# Mutating a minibinder against a Thiotrichaceae DUF4351 protein

The target is a DUF4351 domain-containing protein from Thiotrichaceae, and the sequence shown may be just one domain of it.

Target sequence: MILSPVYEKSRNQAMLQGHIEERYSVVENLLKLRFGIDEALSQLIEPLVQMPREESLQLLMQCSREELLAQFEQT

Starting binder, a helical minibinder of 77 residues: QQAERFSSREAYREARRLFRQYGAREARRIIRQTMRAVRRHMHGEHAEEARRRDRQYARALDIVIREEREHHHHHHQ

The two are predicted to dock like this:
Amino acid sequence: MILSPVYEKSRNQAMLQGHIEERYSVVENLLKLRFGIDEALSQLIEPLVQMPREESLQLLMQCSREELLAQFEQT
Amino acid sequence: QQAERFSSREAYREARRLFRQYGAREARRIIRQTMRAVRRHMHGEHAEEARRRDRQYARALDIVIREEREHHHHHHQ
Repeated sequence: MILSPVYEKSRNQAMLQGHIEERYSVVENLLKLRFGIDEALSQLIEPLVQMPREESLQLLMQCSREELLAQFEQT
Repeated sequence: QQAERFSSREAYREARRLFRQYGAREARRIIRQTMRAVRRHMHGEHAEEARRRDRQYARALDIVIREEREHHHHHHQ
């Protein structure tokens, strides 16, 4: 079996993409479950994915819809 | 006791929302994936909240399963 840098790079990219997709899926599912997703909440998906996983899960479990929106309000 | 009653009402609302919008199969998938994430990633000082949420989501899952079975019985008449 020939293991090349190209194969290792492709495998690492697939693993990273899978982790990223899981992050988006978990955030989206919690929003759907707790609130039902709408356009306002869908805009929060990216910033929630970019923060540390435990912190985002804490917010998604503990905040009301309005508290969550206020957390990311632009000033 | 009060916390369990509120948890049951919220579980019912969650189950109905998901079932109505996505159907039974997708609703079960969403709830199960959410439960796995809660169990996997909330620890330490958040563990009690995670256990409470896990119980709520387990109840929501049961409601979806029961609603699906009742739907099939009515449909098969």

The site is mostly helical. On the target, it combines hydrophobic side chains (Val26, Leu30, Leu33, Leu57 and Met61) with polar and charged ones, including Asn29, Lys32, Arg34 and Gln58.

All structures and binding outcomes here are computed predictions, not laboratory measurements. Each step makes one mutation in the binder and is compared with the current lead, the best design up to that point.

## Step 1: Asp54 to methionine

Methionine goes in place of Asp54, a residue of the binder's third helix with no steady target contact. The modelled interaction gets much weaker, and the starting design remains the lead. Methionine makes no steady contact either, so the interface does not explain the loss. The aspartate may support the binder's own fold.

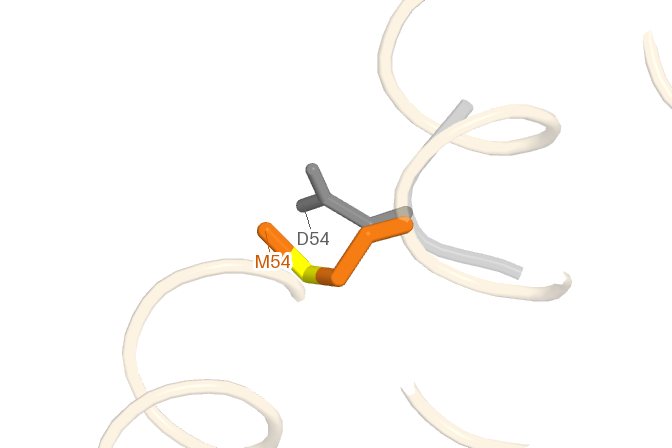
Methionine in place of Asp54, with the old side chain gray and the new one orange; target residues, blue in these close-ups, are too distant to appear. These views use one predicted model apiece and draw its polar contacts as dashes; the text follows the consensus of the predictions, so the two can differ.

## Step 2: Thr34 to glutamine

Thr34, in the binder's second helix, rests against target Leu30 and Leu33. With glutamine in its place, the design is a far poorer predicted binder and is set aside. No reliable bound arrangement emerges. A longer polar side chain probably fits badly against the two leucines, which offer its amide no hydrogen-bond partner.

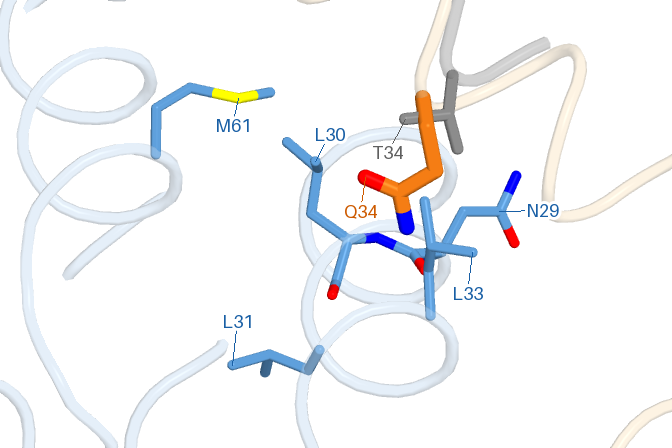
Glutamine in place of Thr34, overlaid on the earlier design's pose near target Asn29, Leu30, Leu33 and Met61.

## Step 3: Ile31 to valine

This step puts valine in place of Ile31, a second-helix residue that only grazes target Leu33. Predicted binding is improved, and the variant becomes the current lead.

Valine makes the same marginal contact, but other residues shift. Binder Glu14 moves from target Leu33 to Arg34, binder Gln33 gains a hydrogen bond to target Ser25, and binder Met42 reaches target Gln58. The smaller side chain may let the helices settle differently against the site.

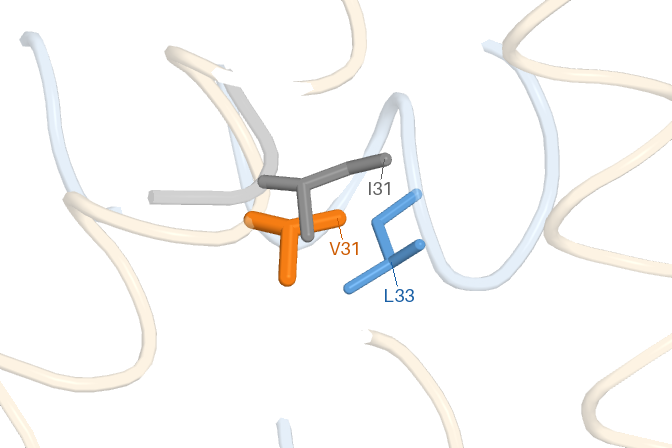
Valine in place of Ile31, beside target Leu33.

## Step 4: Ile30 to alanine

The binder's neighboring Ile30 lies against target Asn29. Alanine in its place is predicted to diminish binding sharply and is not kept. Alanine still touches Asn29, so simply having that contact is not enough. Isoleucine's larger hydrophobic surface likely fills space at the interface or between the binder's helices.

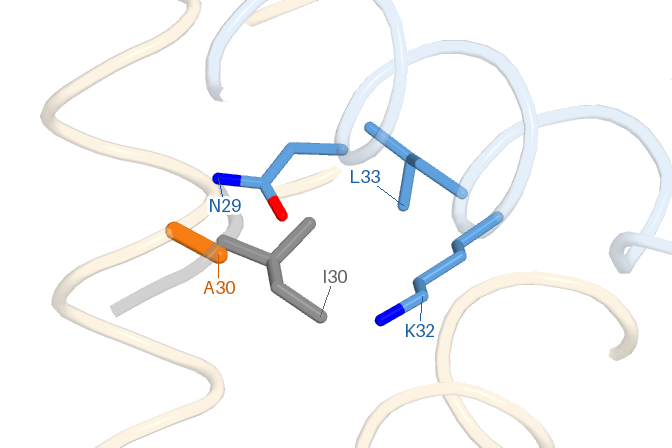
Alanine in place of Ile30, with target Asn29, Lys32 and Leu33.

## Step 5: Glu14 to lysine

Lysine in place of Glu14 reverses the charge of a first-helix residue that leans on target Arg34. The variant ranks about the same, so glutamate stays.

Lysine still lies along Arg34 and hydrogen-bonds to its backbone, but brings two positive charges together. Binder Arg17 loses its own bond to that backbone, and binder Arg53 stops packing against target Met61. These gains and losses may cancel.

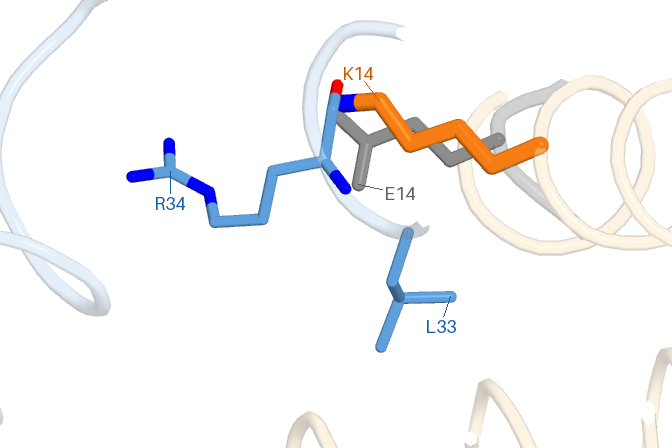
Lysine in place of Glu14, near target Leu33 and Arg34.

## Step 6: Met42 to arginine

Met42, in a binder loop, touches target Leu57 and Gln58. With arginine in its place, the modelled interaction gets weaker, and the lead is unchanged.

Arginine keeps only the Leu57 contact. Elsewhere, binder His41 gains a hydrogen bond to target Glu22, while binder Leu18 and Ile30 part from target Lys32 and Asn29, respectively. A charged group probably suits this partly hydrophobic spot less well and may shift the binder.

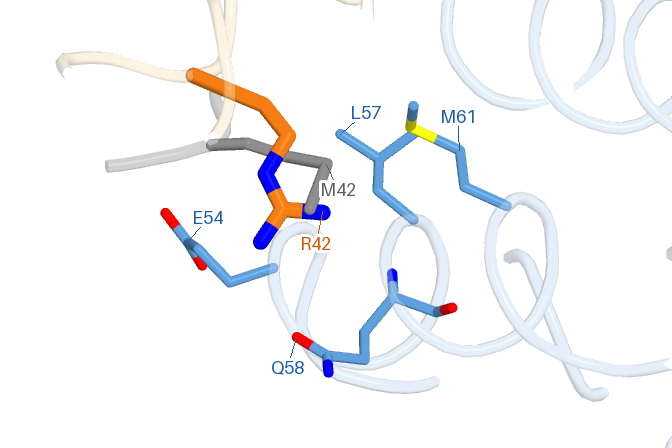
Arginine in place of Met42, with target Glu54, Leu57, Gln58 and Met61.

## Step 7: Leu18 to glutamate

Glutamate is tried in place of Leu18, which reaches from the first helix to target Lys32 and Leu33. The variant ranks far worse and is dropped. Its position on the target is too uncertain to assign contacts. Although glutamate could in principle pair with Lys32, this position seems to need hydrophobic packing against Leu33 and the lysine's carbon chain.

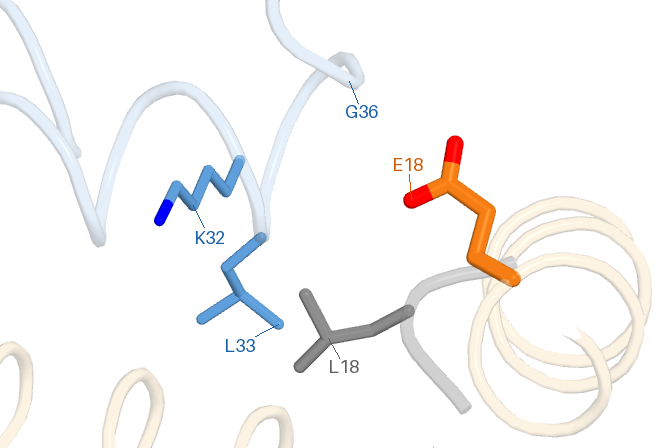
Glutamate in place of Leu18, superimposed on the earlier design's pose near target Lys32, Leu33 and Gly36.

## Step 8: Glu70 to histidine

Histidine in place of Glu70 alters a third-helix position with no stable target contact. Predicted binding is essentially unchanged, and the lead keeps glutamate. Histidine also stays clear of the target, which probably explains the tolerance.

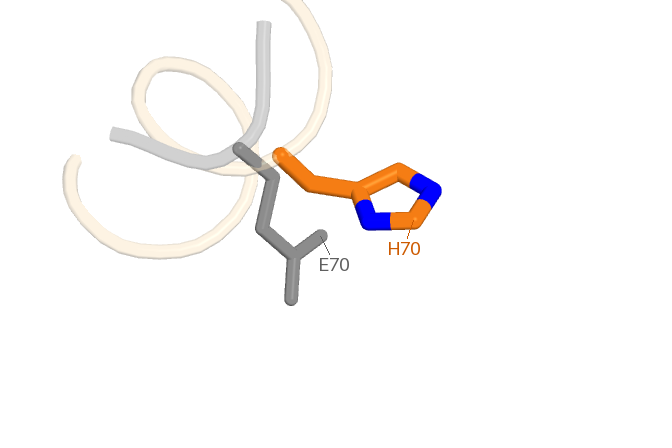
Histidine in place of Glu70, with no target residue close enough to draw.

## Step 9: Glu10 to glutamine

Glu10, in the first helix, has no lasting contact with the target. Glutamine in its place removes a negative charge while keeping a similar shape. The mutation is predicted to boost binding and joins Val31 in the current lead. Glutamine forms no steady contact either, so the contacts leave the gain unexplained.

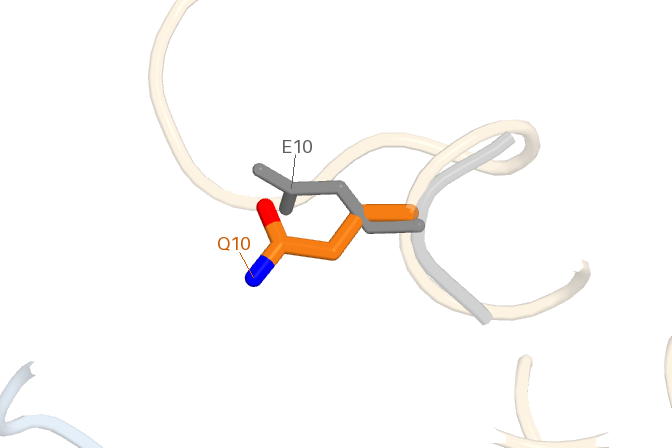
Glutamine in place of Glu10, with no target residue in range.

## Step 10: Thr34 to isoleucine

Next comes isoleucine in place of Thr34, which in the current lead touches target Leu30. The result is a better predicted binder, and Ile34 is carried forward.

Isoleucine packs against target Asn29, Leu30 and Leu33. It branches like threonine but is larger and fully nonpolar. Together with the glutamine result in step 2, this suggests that added bulk helps here when it matches the hydrophobic leucines.

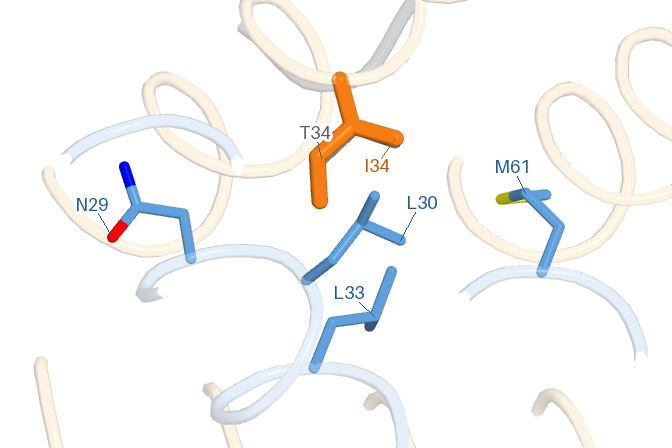
Isoleucine in place of Thr34, among target Asn29, Leu30, Leu33 and Met61.

## Step 11: Gln21 to threonine

Threonine goes in place of Gln21, a first-helix residue that does not consistently meet the target. The modelled interaction holds level, and the mutation is not adopted. Threonine finds no partner either, so the interface seems indifferent to this polar exchange.

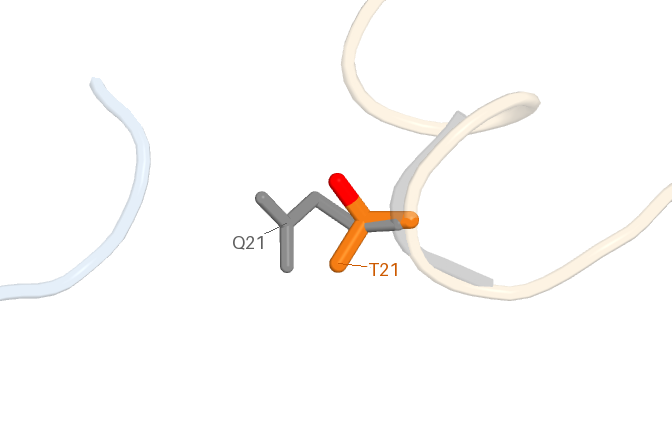
Threonine in place of Gln21, too far from the target for any of its residues to appear.

## Step 12: His76 to glutamate

His76 sits near the binder's C-terminus, without a steady target contact. With glutamate in its place, the design ranks about the same, and histidine stays. Glutamate also lies away from the site, and a new contact between binder Arg53 and target Gln62 brings no evident benefit.

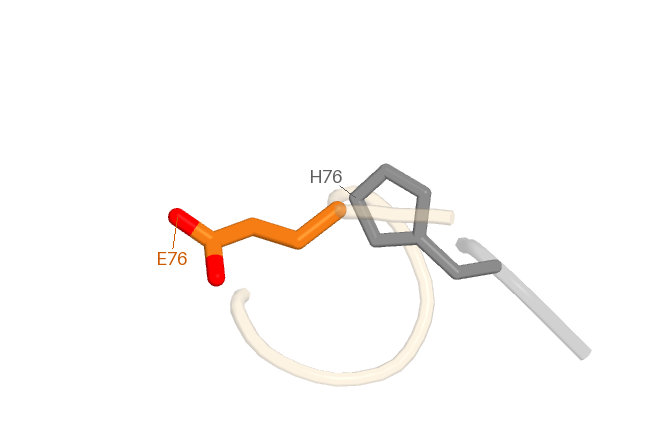
Glutamate in place of His76, with the old binder laid onto the new pose and no target residue nearby.

## Step 13: Ile63 to glutamine

Glutamine in place of Ile63 makes a third-helix position polar, one with no regular target contact. Predicted binding shows no real change, so the lead stands. Glutamine likewise remains off the interface, and an added hydrogen bond from binder His46 to target Gln62 appears to matter little.

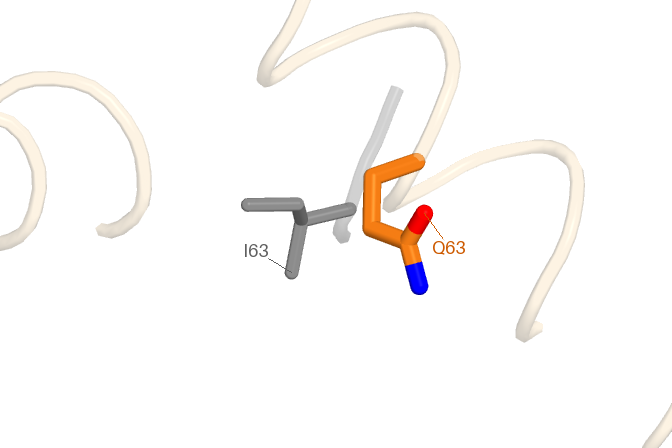
Glutamine in place of Ile63, with no target residue near enough to show.

## Step 14: Tyr22 to phenylalanine

Tyr22, in the first helix, lies against target Lys32. Phenylalanine in its place gives a comparable predicted binder and is not retained.

The ring keeps Lys32 and also reaches target Ile37. Binder Arg17 gains contact with target Gly36, while binder Ile34 loses target Asn29. The tyrosine hydroxyl appears dispensable.

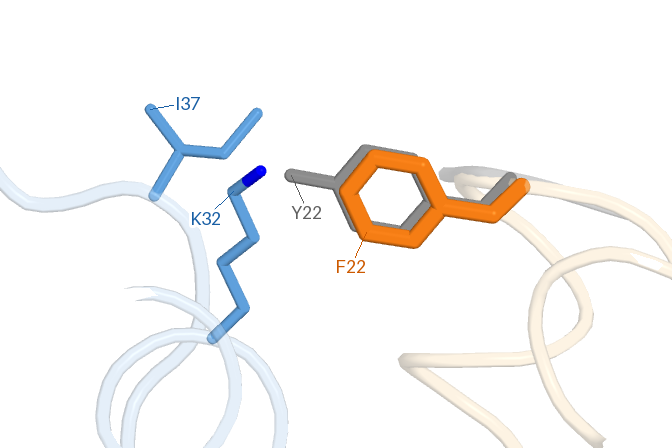
Phenylalanine in place of Tyr22, beside target Lys32 and Ile37.

## Step 15: Ser8 to arginine

This step places arginine at Ser8, a first-helix position with no steady target contact. The modelled interaction is about as strong as before, and serine stays. Arginine finds no target partner. Binder Glu14 picks up target Leu33 and binder His46 bonds to target Gln62, to little apparent effect.

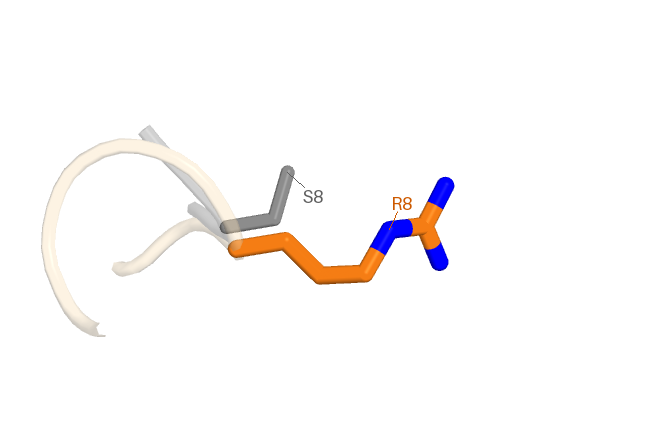
Arginine in place of Ser8, with no target residue within reach.

## Step 16: Gln10 to arginine

The binder's Gln10 just brushes target Arg34 in the current lead. With arginine in its place, predicted binding is about unchanged, so glutamine remains. Arginine makes no steady contact. Since it does as well as glutamine, the gain in step 9 may owe more to removing glutamate than to any particular replacement.

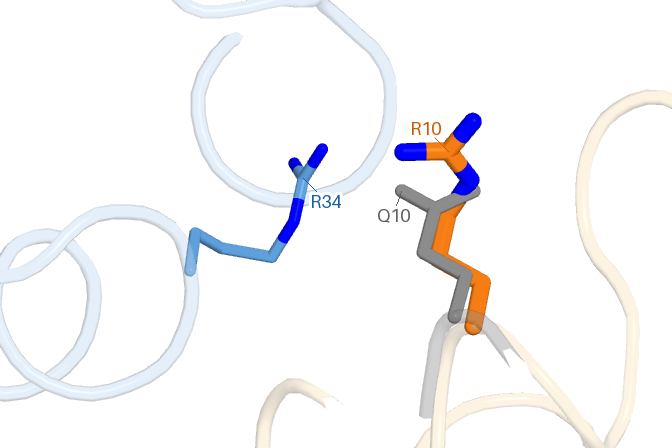
Arginine in place of Gln10, near target Arg34.

## Step 17: Arg17 to methionine

Methionine is tested in place of Arg17, a first-helix residue in light contact with target Phe35 and Gly36. Predicted binding is reduced, and the lead keeps arginine.

Methionine has no steady target contact. Binder Glu14 loses its salt bridge to target Arg34, and binder Tyr57 loses both its hydrogen bond and its packing there, though binder His46 gains a bond to target Gln62. Arg17 may help organize the residues around Arg34.

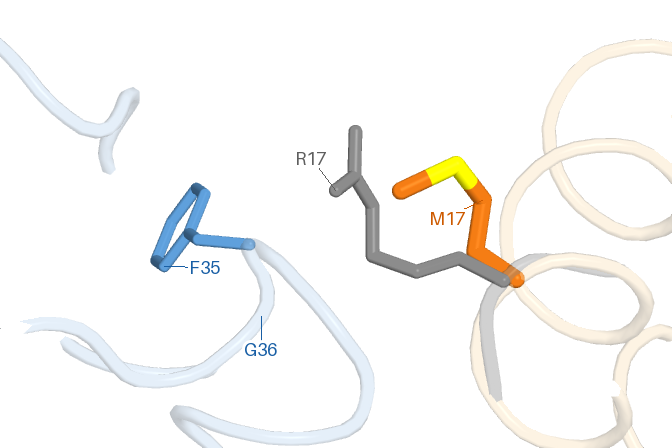
Methionine in place of Arg17, with target Phe35 and Gly36.

## Step 18: Ala37 to methionine

Ala37, in the second helix, touches target Val26. With methionine in its place, the design ranks level with the lead, which keeps alanine. Methionine reaches target Glu22 as well as Val26, while binder Ile34 loses target Asn29. There seems to be room for a longer side chain, but no net gain.

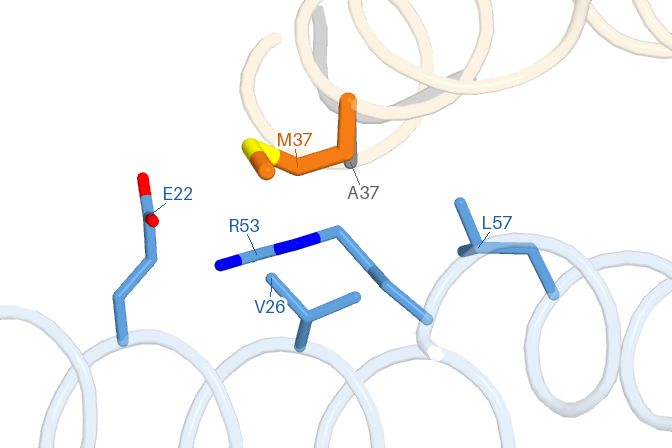
Methionine in place of Ala37, among target Glu22, Val26, Arg53 and Leu57.

## The resulting design

The best design carries glutamine in place of Glu10, valine in place of Ile31 and isoleucine in place of Thr34. It is a far better predicted binder than the start, and its interface is modelled with confidence.

Final sequence: QQAERFSSRQAYREARRLFRQYGAREARRIVRQIMRAVRRHMHGEHAEEARRRDRQYARALDIVIREEREHHHHHHQ

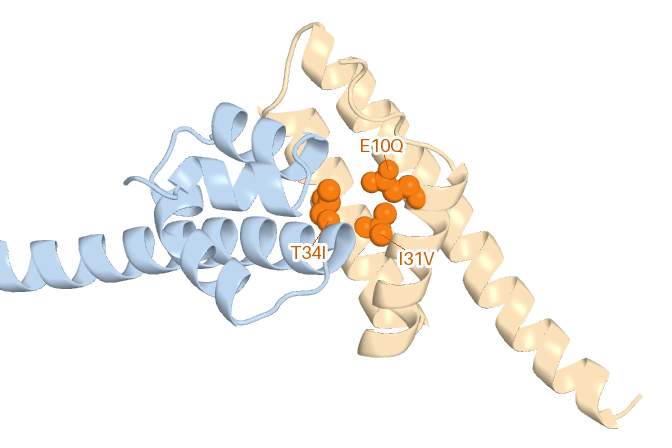
The whole final complex, with the target pale blue, the binder pale orange and the side chains that differ from the start as orange spheres.

## What this target wants from a binder

The predictions favor hydrophobic side chains around target Asn29, Leu30, Lys32 and Leu33, supplied by binder Leu18, Ile30 and Ile34. Beside them, the smaller valine is preferred at binder position 31, and either tyrosine or phenylalanine serves at 22. Toward target Leu57 and Gln58, methionine is favored over arginine at binder position 42.

Polar contacts surround this packing. Binder Glu14 and Tyr57 engage target Arg34, apparently helped by binder Arg17, though lysine was tolerated at 14 in an earlier lead. Binder Gln33 hydrogen-bonds to target Ser25 and Asn29, binder His41 to target Arg53, and binder His46 to target Gln58, but these three positions were not mutated.

The predictions argue against glutamate at binder position 18, glutamine at 34, alanine at 30 and methionine at 17. Most positions away from the interface tolerate the mutation tried, but lack of contact is no guarantee: the predictions favor keeping binder Asp54 and having glutamine or arginine rather than glutamate at position 10.